The target is chorismate mutase from Ignavibacteria.

Target sequence: MSSLTHQEAEKLLDDLRDEIDKLDKAIVQLINRRTLYAVYIGRVKGELGLPSYSPEREKEISEKINSYLEEPLTKSALQRIYERIIDESRAIQKEEGTRENMHKNRMK

Starting minibinder sequence: ESLILRILKEMRVRNAGNDRAVDGLFRMSRDKWAGAAASPNLTPAYRPIGARNAAEFQRILAGFREMSRQQKEKIERNIAALEAKQ

Co-folded model of the target and the binder:
């Protein structure tokens, strides 16, 4: 910051924090959309009689996301983040499947 | 309507809303940094930071729009194919 004033440095800090807030909103909105798709995939698999998500599919996803990686994000950090996303999506998918089974049983 | 067709129509609506919201956030970021890059009230040290960040968000926006376009085309083709079968 060889020629930034103190006030400009403070402004830059505020501007970067505001940017993070906007990025967080976008990230959450994309996670919401991904989660909904996971639920839809589960419903389609149920209609087709296919098994739940497999570990092999999770490995394929993990390998595909590495091709999107850009520094300074590391491969290990990206993998840990995506593990959380996949785990929580699977938990929600399982909960939605249980709720649907209980609904069908009541309608007998 | 089949379950698959209902899902595709729901995706059409949800994707459009989500795409507009995320596109809007990336546009806001691009425009804010472009304003900093062009500001007469900031020193030559700050303006390149704005220019670099504006270019980065323009790149992100372009990639997001292309992905959104491809997803929309796929959904519309699938809906059209299923509706043609009744």
């Amino acid at each position: 910051m060889s020629s930034l004033t103190h006030q400009e440095a403070e402004k830059l800090l505020d501007d970067l924090r505001d940017e993070i807030d906007k990025l967080d909103k976008a990230i959450v909105q994309l996670i919401n959309r991904r989660t909904l798709y996971a639920v839809y995939i589960g419903r389609v698999k149920g209609e087709l009689g296919l098994p739940s998500y497999s570990p092999e599919r999770e490995k394929e996803i993990s390998e595909k996301i590495n091709s999107y990686l850009e520094e300074p994000l590391t491969k290990s950090a990206l993998q840990r983040i995506y593990e959380r996303i996949i785990d929580e999506s699977r938990a929600i998918q399982k909960e939605e499947g249980t709720r649907e089974n209980m609904h069908k049983n009541r309608m007998k | 309507e089949s379950l698959i067709l209902r899902i595709l129509k729901e995706m059409r609506v949800r994707n459009a809303g989500n795409d507009r919201a995320v596109d809007g956030l990336f546009r806001m970021s691009r425009d804010k940094w472009a304003g900093a890059a062009a500001s007469p009230n900031l020193t030559p040290a700050y303006r390149p930071i704005g220019a670099r960040n504006a270019a980065e968000f323009q790149r992100i926006l372009a990639g997001f729009r292309e992905m959104s376009r491809q997803q929309k085309e796929k959904i519309e083709r699938n809906i059209a194919a299923l509706e043609a079968k009744q």

Every structure and outcome here is a computed prediction, with nothing measured in the lab.

## Design 1: Trp33Arg

In the starting binder, which serves as the first baseline, Trp33 on helix 1 rests against target Leu12, Asp15 and Leu16 and hydrogen-bonds to Glu19. The Trp33Arg form is predicted to grip the target less tightly. It cannot be placed reliably, so its contacts are unknown. Arginine might suit the two acids, but it probably cannot cover the leucines as a broad ring does. Trp33 stays.

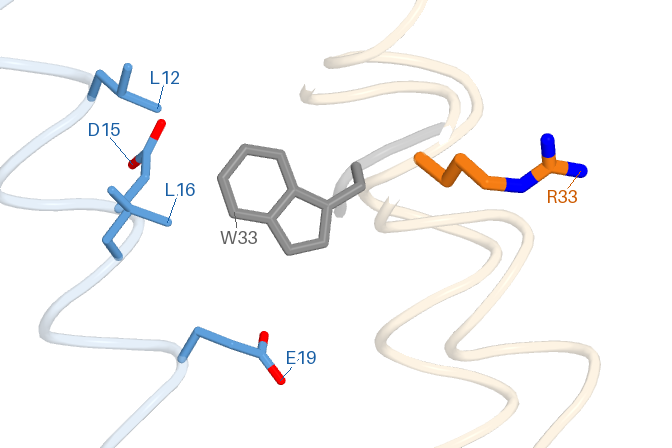
Trp33Arg is laid onto the baseline pose beside target Leu12, Asp15, Leu16 and Glu19, with the old side chain gray, the new one orange and target residues blue. Throughout, dashed lines are the polar contacts of just the one model drawn; the description keeps to bonds found in a majority of the models.

## Design 2: Met11Ile

Binder Met11, on helix 1, lies against target Tyr37 and Tyr40. The predicted binding outlook for Met11Ile is neutral. Isoleucine touches both tyrosines, which suggests that another hydrophobic side chain of similar size can do the same job. With nothing gained, the baseline keeps methionine.

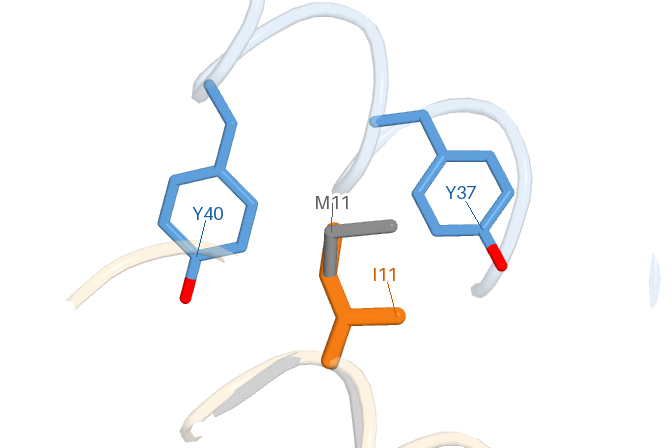
Met11Ile is shown with target Tyr37 and Tyr40.

## Design 3: Tyr46Lys

On the binder's second helix, Tyr46 nestles among target Leu4, Lys11 and Leu12 and hydrogen-bonds to Asp15. For the Tyr46Lys variant, the computed strength of binding shrinks. No dependable pose emerges. Lysine removes the ring and would bring a positive charge near target Lys11, and either change could contribute. The edit is dropped.

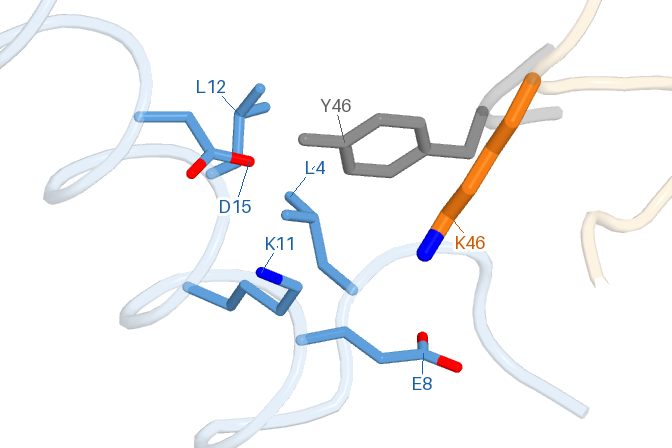
Tyr46Lys is shown with target Leu4, Glu8, Lys11, Leu12 and Asp15.

## Design 4: Tyr46Trp

This edit puts a larger aromatic side chain where binder Tyr46 meets target Leu4, Lys11, Leu12 and Asp15. The Tyr46Trp variant is expected to bind less tightly than the baseline. Its placement is uncertain, but an aromatic ring alone seems insufficient: tryptophan has a different shape and lacks the hydroxyl that can bond to an aspartate. Tyrosine is retained.

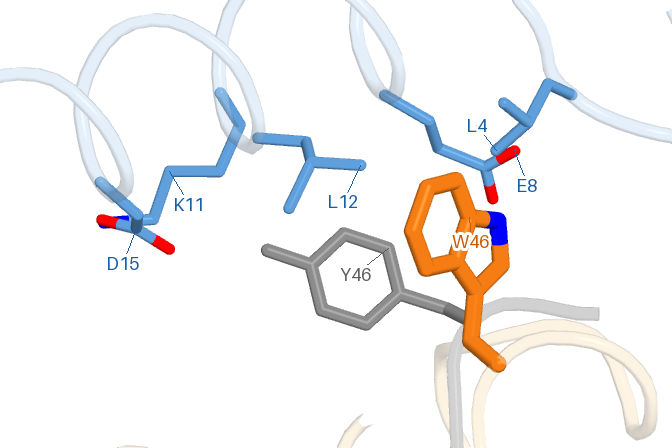
Tyr46Trp appears among target Leu4, Glu8, Lys11, Leu12 and Asp15.

## Design 5: Met28Gln

Binder Met28, on helix 1, touches only target Lys22. Introducing Met28Gln gives essentially no shift in predicted binding. Glutamine keeps that contact, probably because it has a similar reach. Elsewhere, binder Glu10 gains a salt bridge to target Arg43, without an overall benefit. The baseline is unchanged.

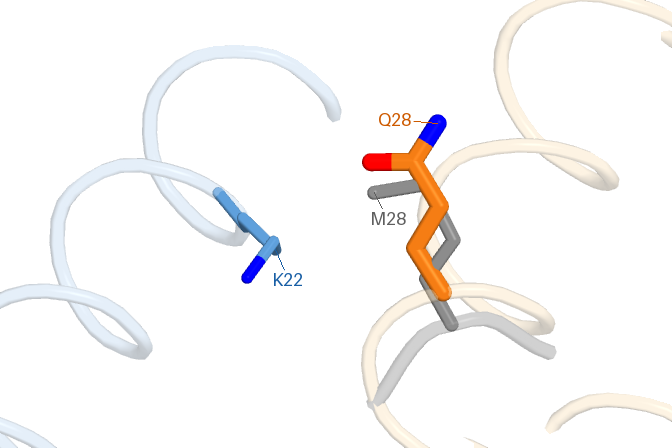
Met28Gln is shown beside target Lys22.

## Design 6: Lys32Glu

Binder Lys32, on helix 1, leans on target Asp15 and forms salt bridges with it and Asp18, while sitting near the like charge of target Lys22. The Lys32Glu form is predicted to grip the target about as tightly as the baseline. Glutamate reverses the relationships, pairing with Lys22 and facing a like charge in Asp18. The gains and losses appear to cancel on this patch of mixed charge, and Lys32 stays.

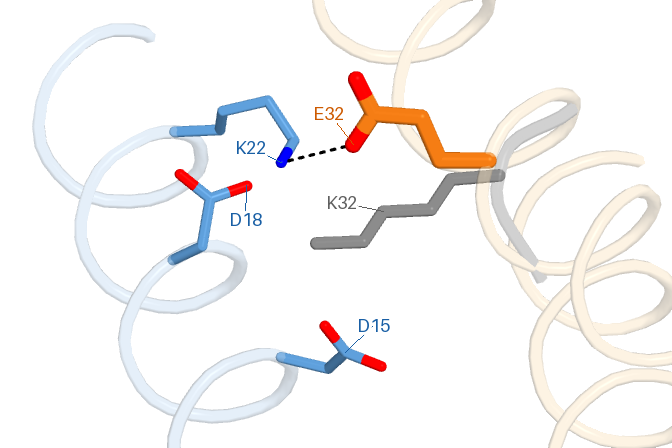
Lys32Glu is shown with target Asp15, Asp18 and Lys22.

## Design 7: Asn15Asp

Binder Asn15, on helix 1, lies against target Arg33 and hydrogen-bonds to both Arg33 and Tyr37. The predicted binding outlook for Asn15Asp is positive. Aspartate forms a salt bridge with Arg33, keeps the hydrogen bond to Tyr37 and packs against both. Binder Gln71 also switches its hydrogen bond from Arg33 to Tyr37, and binder Glu10 pairs with target Arg43. The likely advantage is a complementary charge added with almost no change in shape. This design becomes the baseline.

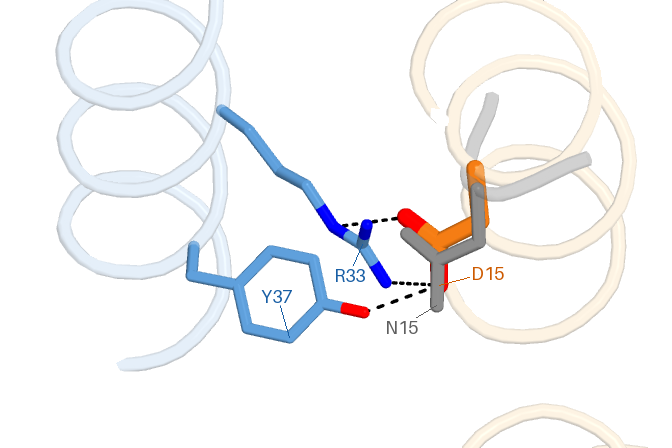
Asn15Asp is shown with target Arg33 and Tyr37.

## Design 8: Leu25Lys

Binder Leu25, on helix 1, covers target Lys25 and Ala26. For the Leu25Lys variant, modelled binding weakens. The new lysine still touches target Lys25 but loses Ala26. Leucine's branched, nonpolar end probably fits better over the alanine and the hydrocarbon stem of the target's lysine. The edit is not kept.

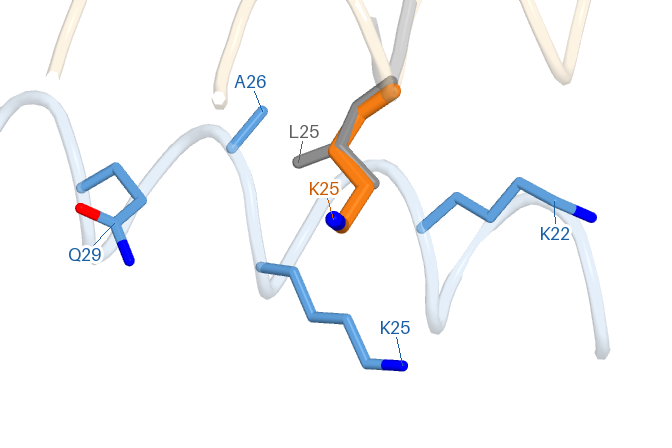
Leu25Lys is shown with target Lys22, Lys25, Ala26 and Gln29.

## Design 9: Tyr46His

In the current baseline, binder Tyr46 contacts target Leu4, Glu8, Lys11 and Leu12 and hydrogen-bonds to target Asp15. The Tyr46His variant is expected to bind far less tightly than the baseline. There is no trustworthy pose to inspect. Histidine's smaller, more polar ring may be unable to fill the site and reach the aspartate. Tyr46 remains.

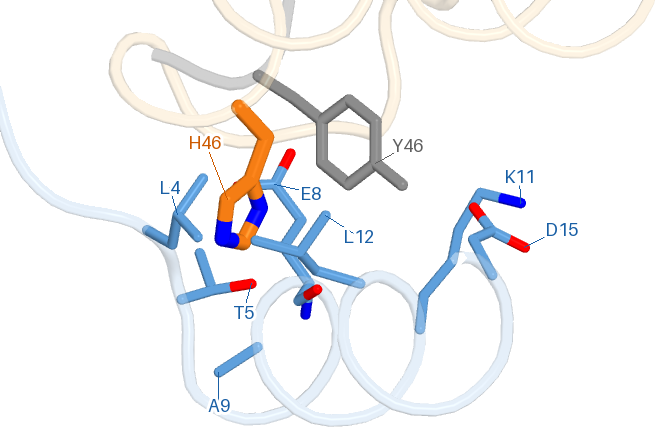
Tyr46His is laid onto the baseline pose near target residues including Leu4, Glu8, Lys11, Leu12 and Asp15.

## Design 10: Ala36Asp

Binder Ala36, on helix 1, has no consistent contact with the target. Introducing Ala36Asp brings an improvement in predicted binding. The aspartate forms a salt bridge with target Lys11, although it also lies near the like charge of target Asp15. Binder Lys32 loses its bridge to target Asp18 and now sits near target Lys11 instead of Lys22. The new pairing from a previously idle position seems to outweigh the costs. Ala36Asp joins Asn15Asp in the baseline.

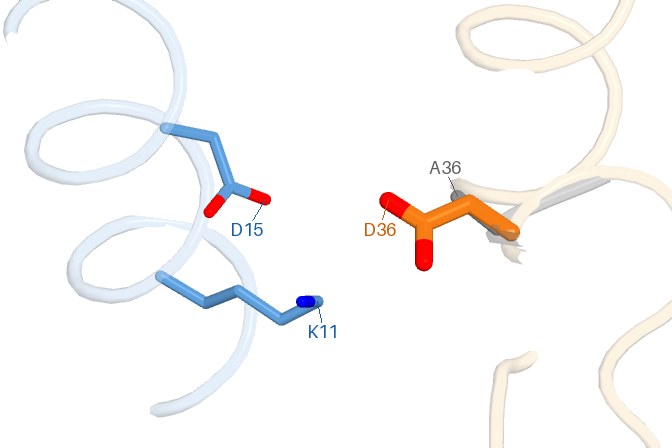
Ala36Asp is shown with target Lys11 and Asp15.

## Design 11: Lys32Glu

Binder Lys32 now packs against target Asp15 and forms a salt bridge with it, with target Lys11 close by. On this baseline, the Lys32Glu form is predicted to grip the target far less tightly. Glutamate again pairs with target Lys22 and gives up target Asp15.

The same edit is neutral in Design 6, before either aspartate enters the binder. A plausible explanation is that Lys32 now offsets the negative charge of binder Asp36, one helical turn away, and of target Asp15, whereas glutamate adds to it. An edit's effect can depend on the sequence around it. Lys32 is retained.

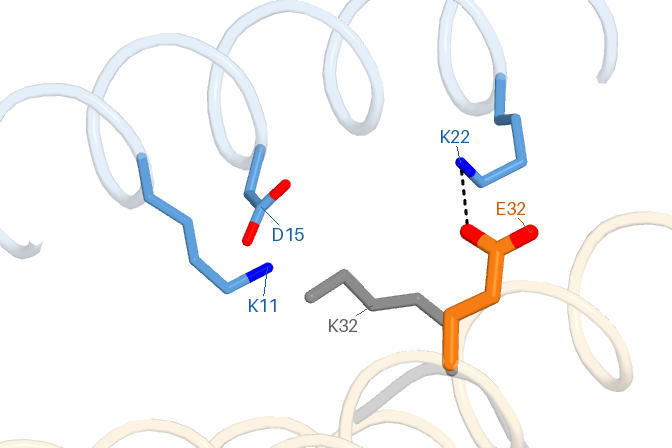
Lys32Glu appears beside target Lys11, Asp15 and Lys22.

## Design 12: Tyr46Trp

With Asp36 in the binder, Tyr46 still touches target Leu4, Glu8, Lys11 and Leu12 and bonds to target Asp15. The predicted binding outlook for Tyr46Trp is strongly negative. As in Design 4, the binder cannot be positioned with confidence. The added salt bridges apparently do not compensate for a ring of different shape, and the baseline stands.

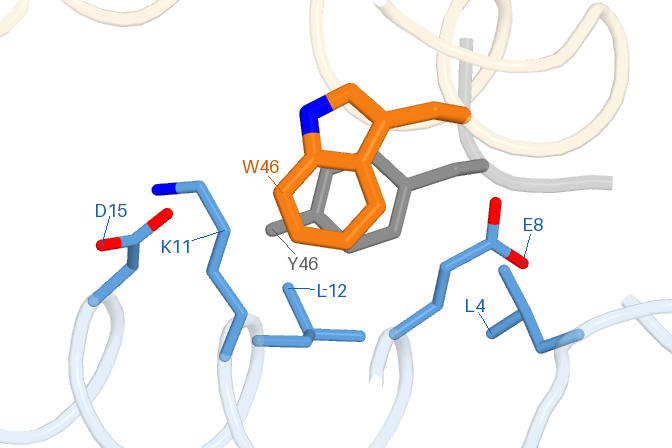
Tyr46Trp is shown with target Leu4, Glu8, Lys11, Leu12 and Asp15.

## Design 13: Trp33Lys

Binder Trp33 continues to cover target Leu12, Asp15 and Leu16 and to bond to Glu19. For the Trp33Lys variant, the computed strength of binding shrinks sharply. Its pose is too uncertain to assign contacts. Taken with Trp33Arg, the result suggests that a flexible, positive side chain cannot replace a broad nonpolar surface here, even with acids nearby. The edit is dropped.

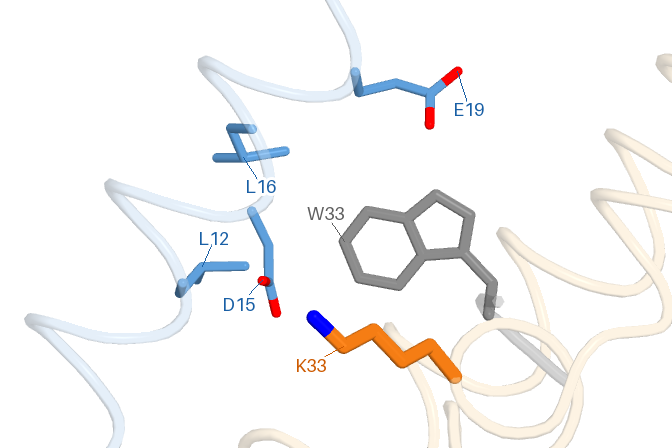
Trp33Lys is laid onto the baseline pose beside target Leu12, Asp15, Leu16 and Glu19.

## Design 14: Pro48Ala

Binder Pro48 sits in helix 2 and makes no lasting contact with the target. The Pro48Ala variant is expected to bind more tightly than the baseline. Alanine makes no lasting contact either, so the effect appears indirect. Binder Tyr46 gains a hydrogen bond to the backbone of target Leu12 and binder Leu25 reaches target Lys22, while binder Ala45 loses touch with target Leu4.

Proline lacks the backbone NH used in helical hydrogen bonds, whereas alanine favors a helix. A more regular helix 2 may therefore seat Tyr46 better. Pro48Ala is added to the baseline.

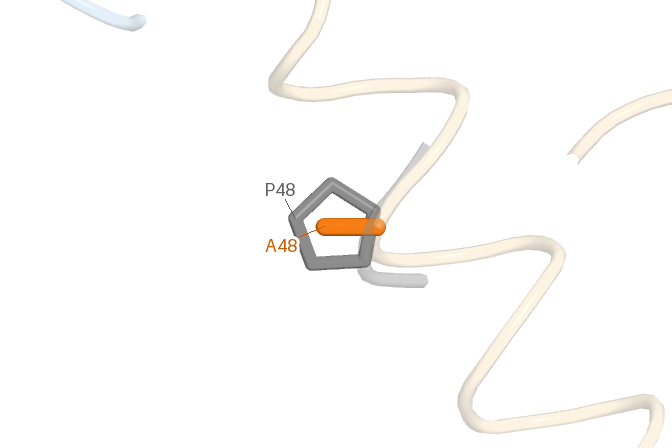
Pro48Ala is shown with no target residue close enough to draw.

## Design 15: Tyr46Ser

Binder Tyr46 now hydrogen-bonds to target Asp15 and the Leu12 backbone while contacting Leu4, Glu8, Lys11 and Leu12. Introducing Tyr46Ser causes a steep decline in predicted binding. Serine makes only a hydrogen bond to target Glu8, and binder Leu42 loses target Lys11. Binder Glu56 and Arg59 also come near target Glu70, outside the usual site, with Arg59 forming a salt bridge. A hydroxyl seems inadequate without the ring that positions it and supplies the packing. Tyr46 stays.

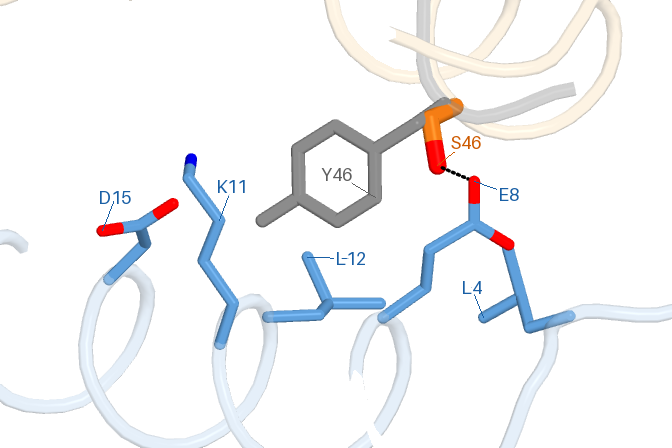
Tyr46Ser is shown with target Leu4, Glu8, Lys11, Leu12 and Asp15.

## Design 16: Met11Trp

This edit enlarges binder Met11 where it meets target Tyr37 and Tyr40. The Met11Trp form is predicted to grip the target far less tightly. Tryptophan touches both rings and hydrogen-bonds to Tyr37, and binder Trp33 gains packing against target Glu19. However, binder Gln71, Leu3 and Leu25 lose their respective contacts with target Tyr37, Arg43 and Lys22. Since isoleucine is tolerated, the likely problem is bulk that shifts the binder's seating. Methionine is kept.

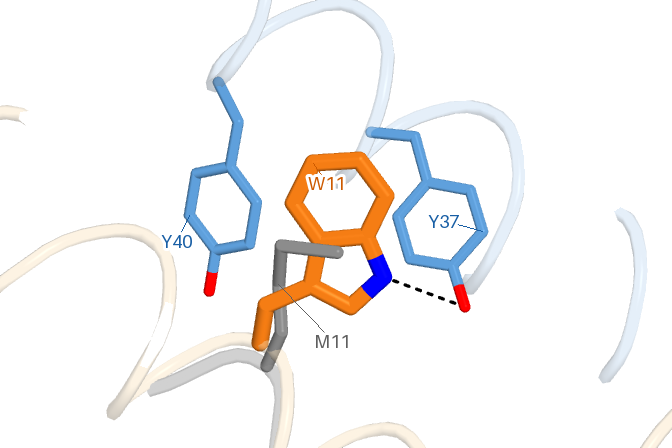
Met11Trp is shown with target Tyr37 and Tyr40.

## Design 17: Ser29Trp

Binder Ser29, on helix 1, hydrogen-bonds to target Glu19. For the Ser29Trp variant, modelled binding weakens greatly. Tryptophan lies against target Asp18, Glu19 and Lys22 without that bond, while binder Val22 loses target Gln29 and binder Leu25 loses target Lys22. The large ring probably props the helix away and shields charged groups from water. The baseline keeps serine.

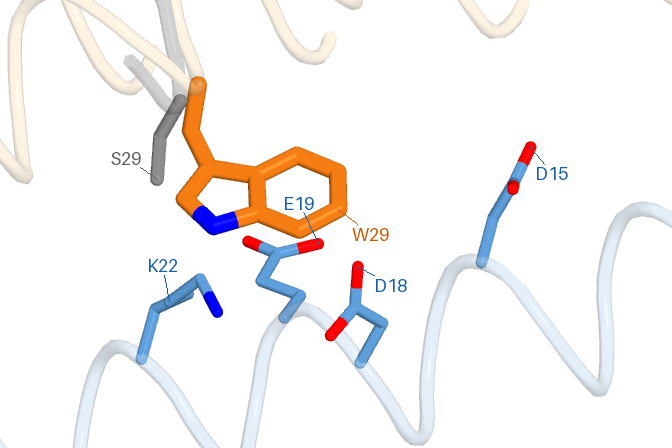
Ser29Trp is shown with target Asp15, Asp18, Glu19 and Lys22.

## Design 18: Asp15Asn

Binder Asp15 rests against target Arg33 and Tyr37, with a salt bridge to the first and a hydrogen bond to the second. The Asp15Asn variant, which restores the starting residue, is expected to bind less tightly than the baseline. Asparagine touches and hydrogen-bonds to both partners, and binder Asn18 and Gln71 gain hydrogen bonds to target Gln29 and Arg33, respectively. These apparently do not replace the salt bridge, in agreement with Design 7. Aspartate stays.

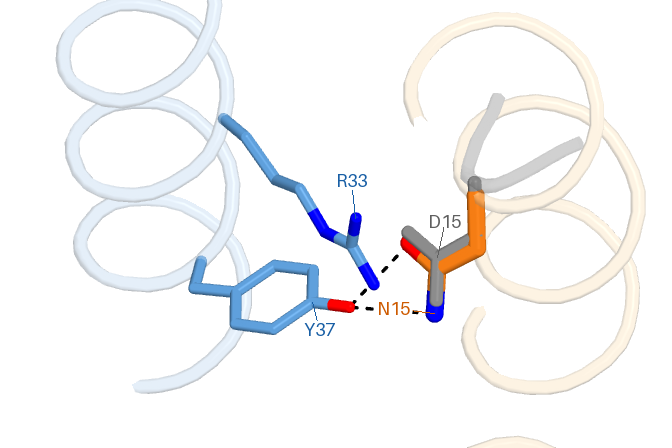
Asp15Asn is shown with target Arg33 and Tyr37.

## What the predictions favor

The best design in the series is Design 14, which combines Asn15Asp, Ala36Asp and Pro48Ala. It is predicted to bind far better than the starting binder, with a confidently modelled interface.

Its sequence is: ESLILRILKEMRVRDAGNDRAVDGLFRMSRDKWAGDAASPNLTPAYRAIGARNAAEFQRILAGFREMSRQQKEKIERNIAALEAKQ

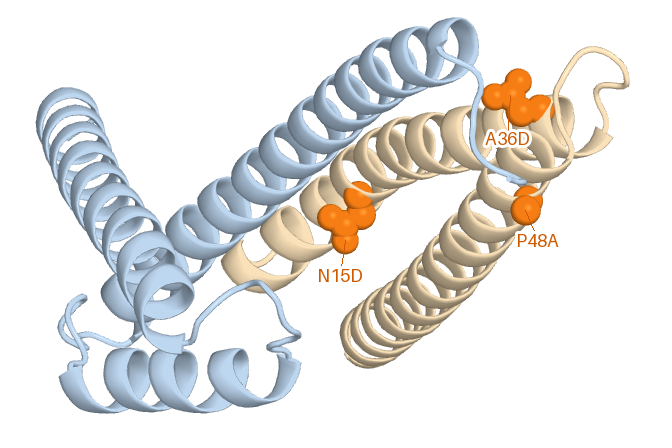
The whole complex shows the target in pale blue and the binder in pale orange, with the side chains changed by Asn15Asp, Ala36Asp and Pro48Ala as orange spheres.

The predictions favor two aromatic anchors around target Leu12: binder Trp33 and Tyr46, each combining ring packing with a hydrogen bond to a target acid. Arginine or lysine at position 33 weakens predicted binding, as does lysine, histidine, serine or tryptophan at position 46. Aspartates are favored at binder positions 15 and 36, opposite target Arg33 and Lys11. With both present, binder position 32 does much better as lysine, paired with target Asp15, than as glutamate.

Elsewhere on the binder, the predictions favor a medium-sized hydrophobic residue at 11, leucine over lysine at 25, the small hydrogen-bonding serine at 29, and alanine over proline at 48. Position 28 accepts methionine or glutamine. They argue against tryptophan at 11 or 29, where new local contacts come with losses farther along the interface.